Client: The target is PhnG, a phosphonate C-P lyase system protein from Flexistipes: MNRRDLNFVFQNSDKNQLNRLYEKISSEQKVIVIQEPTSQTIMLPMKDPVSGGTFYAGEVLVTTSTVEVSGSKGWAMVMDDNPELSLILSTIDGCFASGLYTDLIESLYISTLTKISDTREKINQMVNATKVNFDLM

The starting nanobody, numbered sequentially, is: EVQLVESGGGLVQPGGSLRLSCAASGYINVPYYMGWYRQAPGKGREFVAAIYVYGKTDYADSVKGRFTISRDNSKNTVYLQMNSLRAEDTAVYYCAAKLVPSSDTLYWGQGTQVTVSS

Co-folded model of the target and the binder:
Amino acid sequence: MNRRDLNFVFQNSDKNQLNRLYEKISSEQKVIVIQEPTSQTIMLPMKDPVSGGTFYAGEVLVTTSTVEVSGSKGWAMVMDDNPELSLILSTIDGCFASGLYTDLIESLYISTLTKISDTREKINQMVNATKVNFDLM
Amino acid sequence: EVQLVESGGGLVQPGGSLRLSCAASGYINVPYYMGWYRQAPGKGREFVAAIYVYGKTDYADSVKGRFTISRDNSKNTVYLQMNSLRAEDTAVYYCAAKLVPSSDTLYWGQGTQVTVSS
């Protein structure tokens, strides 16, 4: 499990499983909010494929937060205005950095990756079935 | 187990001020949500103000600009500063807490009486 990917992967996790993990953490550990969940926009720079110059393709709304758990800081950046999810993910990140609940965190991470992979495989099977029909022509 | 204890209620003249306190005990963290509700005689319990663990505050329209909710995390206590009080603010004020975001359960205090009368 790569800590860098935690924020991205866990945004796709089952909400009930995230909430249960957060409930366990917050009943057992002191969680100190360093930076409150705060919404902001970030701009997406992109390169023009012809000129190579940079331009902005759009703005993305995110919610960031920072907490401290057992002496380690946890950070989150989640899509949209979602202070609840931001707080949950920064707390989980802080726990992982402190070596706390690592088995539970990794189990949820793997479960979420399996769910993502299964969805992609179903899409690939649909695409391949269509391609095979055309290739047989 | 979580316990909520209100204090600061009393009798006050119209236009006066009161400060309510609610101390939470029996929980290791600041609750996710703490707030105030009130119930006037013959009416249902209505929302007044709330503060989230991440600092966001919400107010009922009827109290905006007159009431201010705040928190002292070192004492796990929330306060409701009530200014420019009116007769219609007369009610039993209840502290409520939600410990985690996912919970449907609110914990309630026993309430404190606020009476606004000349």

Consultant: All structures and mutation effects here are inferred from a model's predictions, not measured.

Client: What happens on mutating the binder's tyrosine 32 to phenylalanine in CDR1 and lysine 56 to arginine in CDR2?

Consultant: Neither old residue has reliable contacts, since the model cannot place the starting nanobody. Predicted binding is improved, and this candidate becomes the template for further mutations. Phe32 rests against target Glu84, while Arg56 touches target Pro83 and forms a salt bridge with Asp81. Either mutation could help anchor the binder.

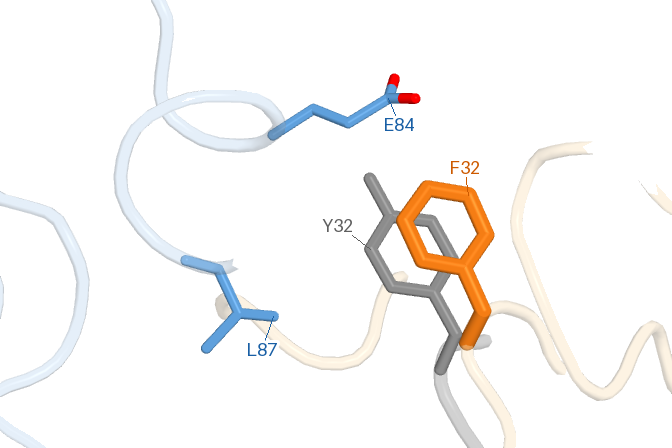
Tyrosine 32 to phenylalanine is shown with the old side chain gray, the new one orange, and target Glu84 and Leu87 blue. The close-ups each come from a single predicted structure, whose polar contacts are dashed; the discussion ignores those that don't recur across predictions.

Client: What about tyrosine 33 to arginine in CDR1, with aspartate 104 to serine and threonine 105 to tyrosine in CDR3?

Consultant: None of these touches the target consistently. Predicted affinity increases, so all three mutations join the template. The new residues make no lasting contact either, and binder Pro101 and Ser102 stop packing against target Glu84 and Asn19, respectively. The contacts don't explain this gain.

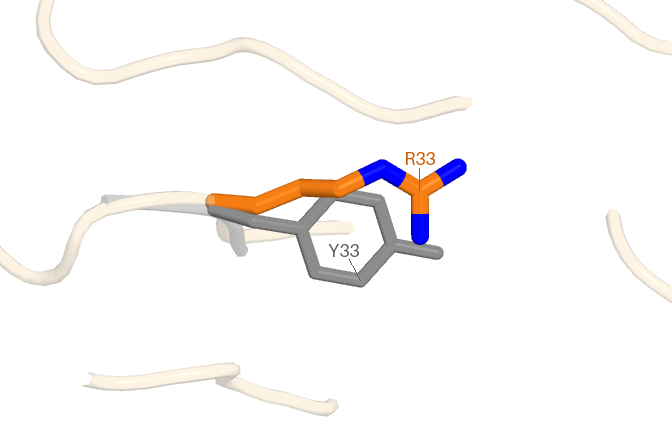
Tyrosine 33 to arginine appears with no target residue close enough to draw.

Client: And isoleucine 28 to leucine with proline 101 to alanine?

Consultant: Ile28 in CDR1 lies against target Ser27, Gln29 and Lys30, and Pro101 in CDR3 against target Tyr22. Predicted binding is reduced, so the template stays. Leu28 keeps a backbone hydrogen bond to target Lys30 and trades Ser27 for Glu28, while Ala101 only grazes target Glu84. Losing proline's packing and stiffness may contribute.

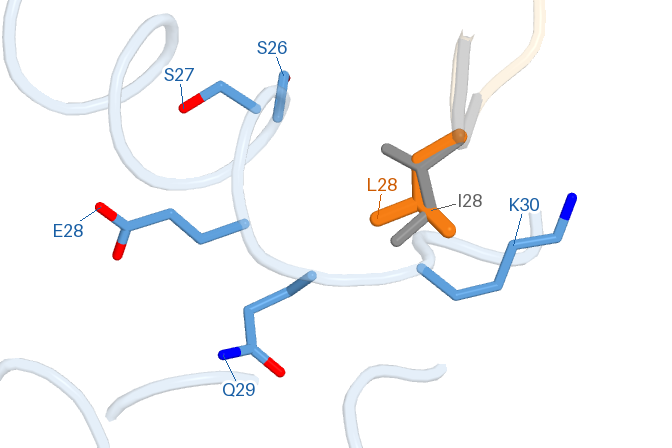
Isoleucine 28 to leucine is shown beside target Ser26 through Lys30.

Client: How about tyrosine 54 to serine and arginine 56 to lysine, both in CDR2?

Consultant: Tyr54 covers target Pro37, Pro83 and Glu84, and Arg56 pairs with target Asp81. This candidate is far less likely to bind, by the model, and finds no settled position. Serine lacks the ring's broad surface, and lysine keeps the charge without arginine's forked hydrogen-bonding group. Either loss could matter.

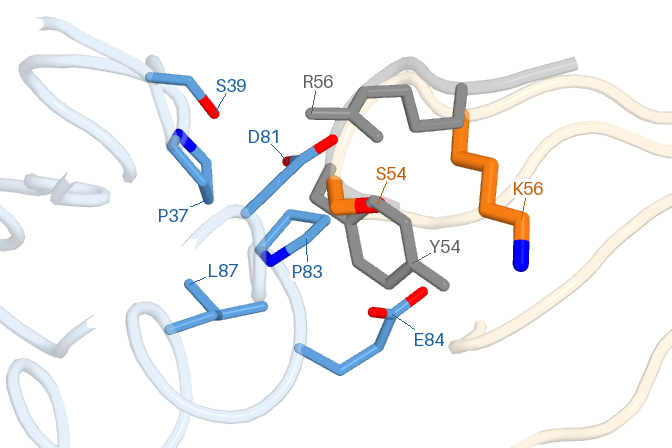
Tyrosine 54 to serine and arginine 56 to lysine appear near target Pro37, Asp81, Pro83 and Glu84.

Client: What of isoleucine 28 to phenylalanine with arginine 56 to histidine?

Consultant: Ile28 sits against the target loop around Lys30, while Arg56 supplies the salt bridge. The pair is predicted to impair binding severely, and placement becomes uncertain. Histidine, shorter and mostly uncharged, probably pairs poorly with target Asp81, though phenylalanine's bulk may also interfere.

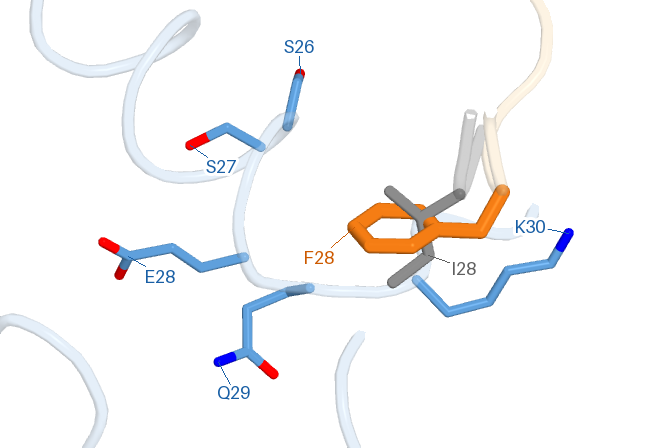
Isoleucine 28 to phenylalanine is drawn against target Ser26 through Lys30.

Client: In CDR3, what comes of leucine 99 to lysine and valine 100 to glycine?

Consultant: Leu99 has no consistent partner, and Val100 leans on target Glu23. Predicted affinity increases greatly, making this the template. Lys99 makes no stable contact, and Gly100 just brushes that glutamate. Elsewhere, binder Tyr27 now meets target Ser27, binder Phe32 meets target Tyr22, and binder Tyr54 hydrogen-bonds to target Glu84. Glycine may let the binder settle closer, and lysine may suit the acidic surroundings.

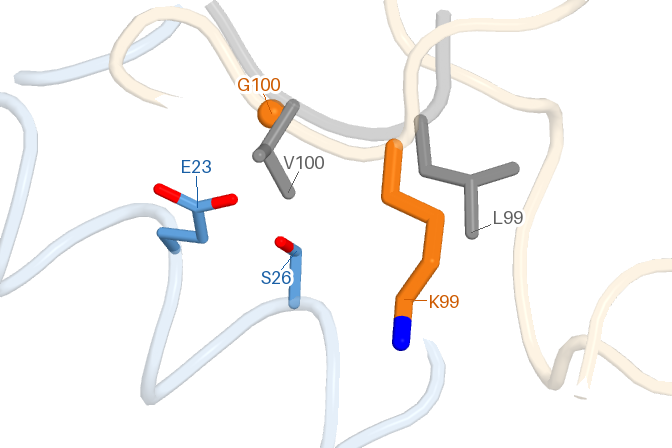
Valine 100 to glycine and leucine 99 to lysine are shown with target Glu23 and Ser26.

Client: And asparagine 29 to isoleucine with tyrosine 54 to phenylalanine?

Consultant: Asn29 in CDR1 hydrogen-bonds to the target backbone at Ser26, Gln29 and Val31, and Tyr54 bonds to target Glu84. Predicted binding is sharply reduced, with no dependable arrangement. Both mutations remove polar groups, so lost hydrogen bonds are a plausible cause.

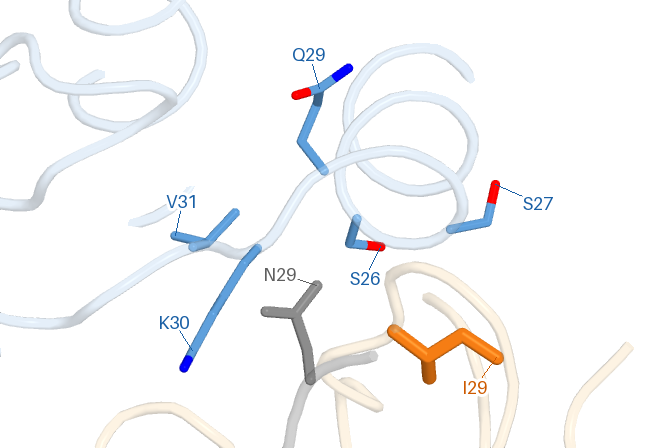
Asparagine 29 to isoleucine appears beside target Ser26, Gln29, Lys30 and Val31.

Client: What about tyrosine 54 to asparagine and serine 102 to asparagine?

Consultant: Tyr54 lies over target Pro37, Pro83 and Glu84, whereas Ser102 in CDR3 skims target Asn19, Arg20 and Glu23. The combination is predicted to be highly deleterious. The model cannot dock it convincingly, perhaps because asparagine can hydrogen-bond but cannot replace an aromatic ring against prolines.

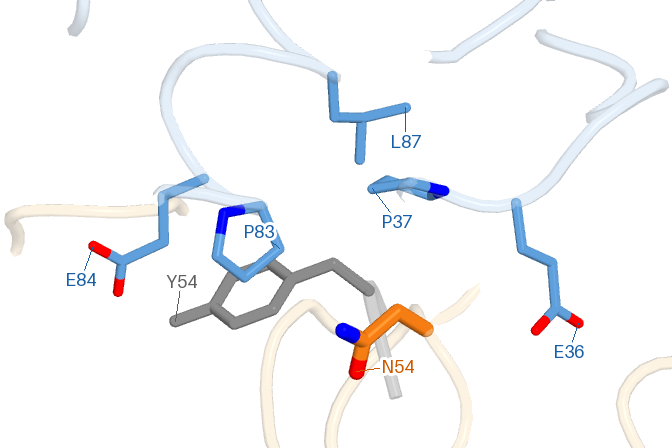
Tyrosine 54 to asparagine is drawn among target Glu36, Pro37, Pro83, Glu84 and Leu87.

Client: How does asparagine 29 to tyrosine fare with valine 53 to isoleucine?

Consultant: Asn29 holds the target backbone, and Val53 in CDR2 touches target Leu87. Predicted affinity decreases steeply, and no clear binding mode remains. Tyrosine is probably too large to reproduce the small amide's bonds, though the isoleucine could share the blame.

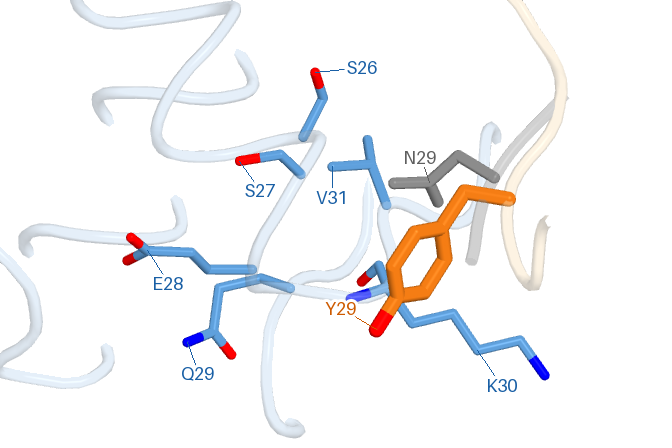
Asparagine 29 to tyrosine is shown along target Ser26 through Val31.

Client: Suppose CDR1 takes tyrosine 27 to serine, isoleucine 28 to aspartate and asparagine 29 to tyrosine?

Consultant: Tyr27 hydrogen-bonds to target Ser26, while Ile28 and Asn29 line the target loop around Lys30. Binding becomes much less likely, by the model, and the contacts cannot be trusted. Changing the whole stretch likely sacrifices packing and hydrogen bonds together.

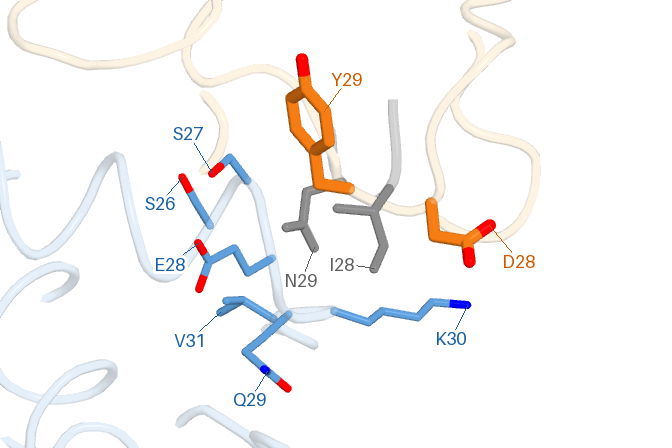
Asparagine 29 to tyrosine and isoleucine 28 to aspartate appear with target Ser26 through Val31.

Client: And phenylalanine 32 to glycine with serine 102 to glycine?

Consultant: Phe32 presses against target Tyr22 and Glu84, while Ser102 lightly contacts the target helix around Asn19. Predicted binding is greatly reduced, leaving the binder without a definite position. Removing the ring may leave a gap, and glycines may loosen both loops.

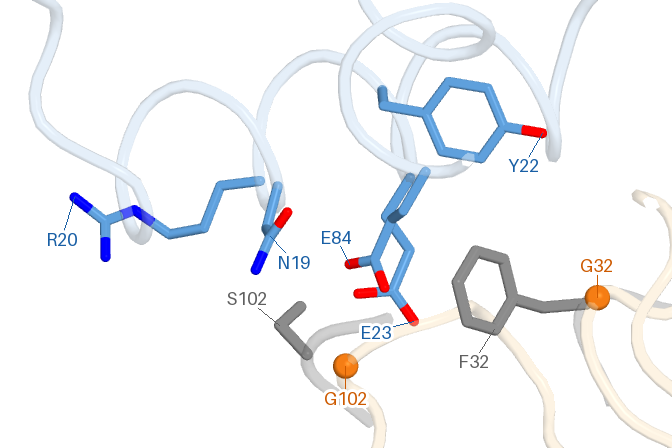
Serine 102 to glycine and phenylalanine 32 to glycine are overlaid on the template's pose near target Asn19, Tyr22, Glu23 and Glu84.

Client: What follows from tyrosine 54 to tryptophan, glycine 100 to glutamate and serine 102 to glycine?

Consultant: Tyr54 bonds to target Glu84, and Gly100 and Ser102 both graze target Glu23. This set is predicted to impair binding heavily. Trp54 still packs but lacks that bond. Glu100 hydrogen-bonds to target Ser26 but sits near the like-charged Glu23. Gly102 bonds through its backbone to target Asn19, and binder Pro101 gains contacts while Tyr27 and Phe32 lose some. Charge repulsion and a disturbed CDR1 may outweigh the gains.

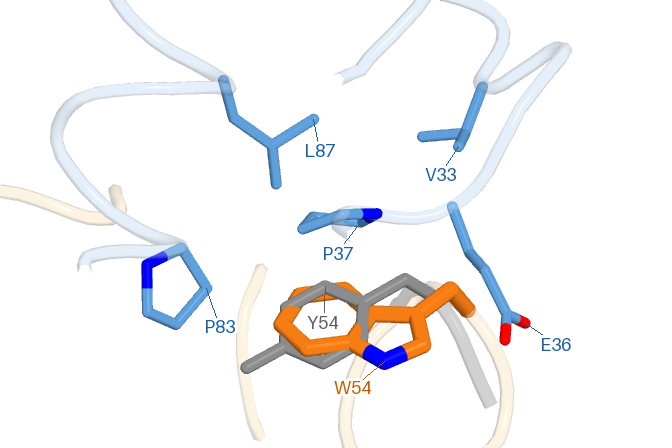
Tyrosine 54 to tryptophan is shown near target Glu36, Pro37, Pro83 and Leu87, with the old binder laid onto the new pose.

Client: What about tyrosine 27 to asparagine, asparagine 29 to aspartate and serine 103 to tyrosine?

Consultant: Tyr27 and Asn29 both bond to target Ser26, and Ser103 in CDR3 barely reaches target Glu23. Predicted affinity decreases markedly, with no credible placement. Aspartate resembles asparagine in shape, but its side chain cannot donate hydrogen bonds to backbone carbonyls, which may be part of the reason.

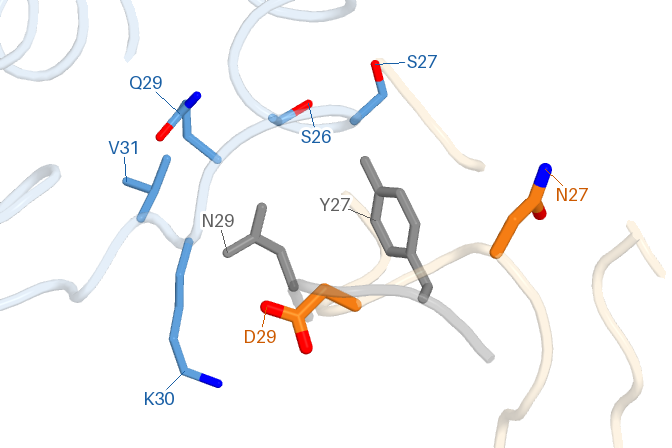
Asparagine 29 to aspartate and tyrosine 27 to asparagine appear beside target Ser26, Ser27, Gln29 and Val31.

Client: And tyrosine 27 to lysine with tyrosine 54 to phenylalanine?

Consultant: These tyrosines hydrogen-bond to target Ser26 and Glu84, respectively. The pair is predicted to be strongly deleterious. Lys27 has no lasting contact, Phe54 keeps its packing without the bond, and binder Phe32 leaves target Tyr22. Losses at either mutated site could be responsible.

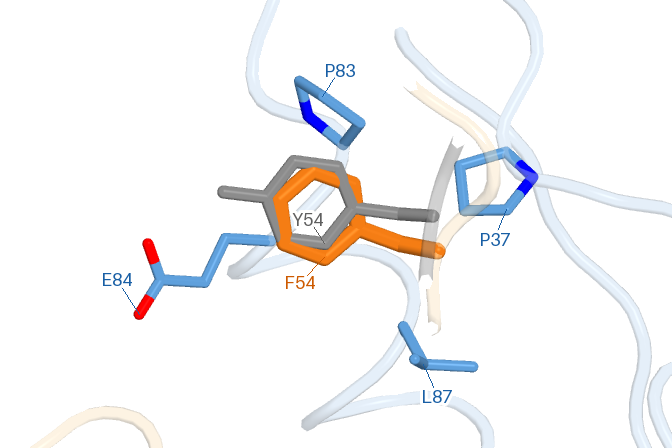
Tyrosine 54 to phenylalanine is drawn with target Pro37, Pro83, Glu84 and Leu87.

Client: How about valine 30 to proline, valine 53 to phenylalanine and serine 102 to leucine?

Consultant: Val30 in CDR1 has no regular partner, Val53 meets target Leu87, and Ser102 skims the helix around target Asn19. Predicted binding is improved, and this candidate becomes the template. The binder shifts, with Phe53 against target Val31 and Val33. Leu102 nestles among target Lys15, Asn19, Glu84 and Ile88, its backbone bonding to Asn19. Pro30 makes no consistent contact. Binder Tyr27 lets go of target Ser26 and Ser27, while binder Ile28 and Asn29 add contacts. The larger hydrophobic side chains plausibly cover more of the target's nonpolar surface.

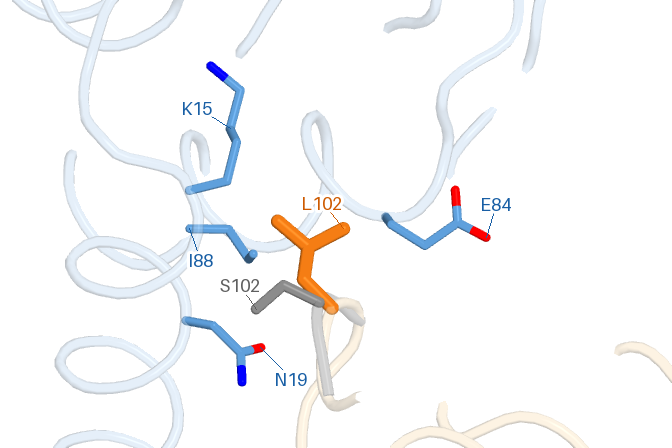
Serine 102 to leucine is shown among target Lys15, Asn19, Glu84 and Ile88, with the old binder laid onto the new pose.

Client: What of tyrosine 54 to histidine, glycine 100 to serine and proline 101 to alanine?

Consultant: Tyr54 now lies on target Val33, Glu36, Pro37 and Leu87. Gly100 brushes the helix around target Tyr22, and Pro101 fits against target Tyr22, Glu84 and Ile88. By the model, this candidate is far less likely to bind, and it has no stable orientation. Reduced packing and an altered CDR3 shape could both contribute.

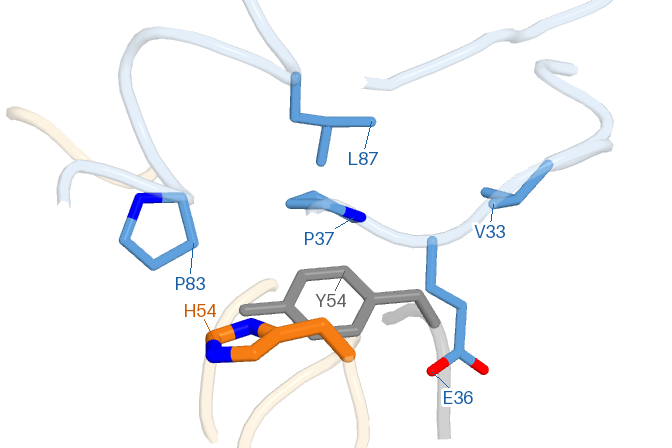
Tyrosine 54 to histidine appears near target Val33, Glu36, Pro37 and Leu87.

Client: And asparagine 29 to aspartate, phenylalanine 53 to tyrosine and serine 103 to phenylalanine?

Consultant: Asn29 grips the target backbone, Phe53 covers target Val31 and Val33, and Ser103 now hydrogen-bonds to target Asn19 and Glu23. Predicted binding is drastically reduced, and no reliable complex emerges. Losing hydrogen-bond donors may hurt, as may putting a hydroxyl beside the valines.

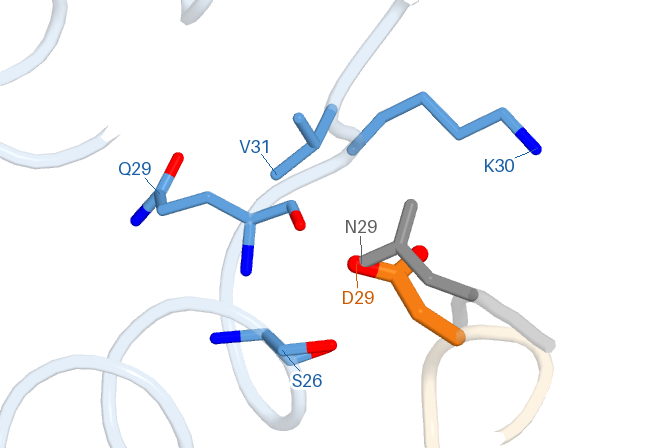
Asparagine 29 to aspartate is overlaid on the template's pose beside target Ser26, Gln29, Lys30 and Val31.

Client: What happens with lysine 99 to asparagine and leucine 102 to histidine?

Consultant: Lys99 now rests on target Glu23, and Leu102 spans target Lys15, Asn19, Glu84 and Ile88. Predicted affinity decreases greatly. Asn99 still touches the glutamate but carries no charge, His102 loses target Glu84 and Ile88, and binder Tyr54 slips off target Val33 and Glu36. Leucine may bridge the target's helices better, and lysine's charge may help too.

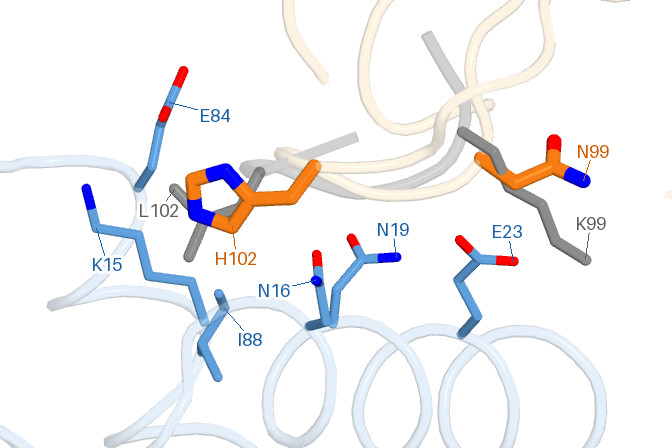
Leucine 102 to histidine and lysine 99 to asparagine are drawn with target Lys15, Asn19, Glu23, Glu84 and Ile88.

Client: Which design comes out best overall?

Consultant: It is the template carrying Pro30, Phe32, Arg33, Phe53, Arg56, Lys99, Gly100, Leu102, Ser104 and Tyr105. Its interface is confidently modelled, and predicted binding is greatly improved over the start. Its sequence is: EVQLVESGGGLVQPGGSLRLSCAASGYINPPFRMGWYRQAPGKGREFVAAIYFYGRTDYADSVKGRFTISRDNSKNTVYLQMNSLRAEDTAVYYCAAKKGPLSSYLYWGQGTQVTVSS

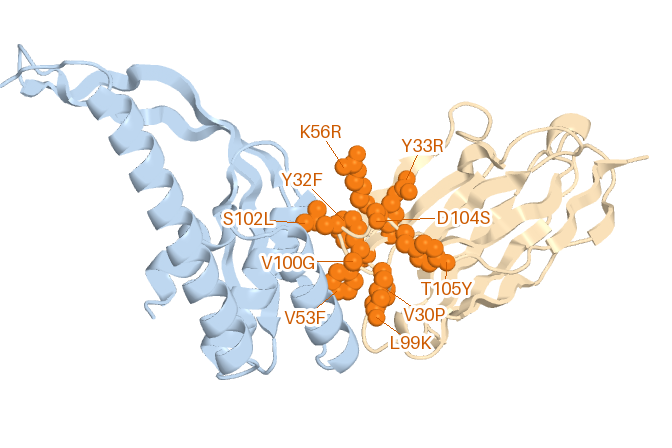
The whole final complex shows the target in pale blue, the binder in pale orange, and side chains that differ from the start as orange spheres.

Client: So what does this target want from a binder?

Consultant: In CDR1, the predictions favor Asn29 for hydrogen bonds to the target backbone, with Ile28 and Phe32 providing nonpolar packing. In CDR2, they favor aromatic rings, with Phe53 on target Val31 and Val33 and Tyr54 near target Pro37 and Leu87. In CDR3, they favor positive Lys99 beside target Glu23, tiny Gly100, nonpolar Pro101 and Leu102 against target Ile88, and small, polar Ser103 bonding to target Asn19 and Glu23.

They argue against replacing binder Asn29 or Tyr54, even conservatively, trimming the packing residues, or putting negative charge beside target Glu23. Candidates that give up binder Arg56 also fare poorly, although its salt bridge is not among the final contacts. Because every candidate combines mutations, each single-residue preference remains an inference.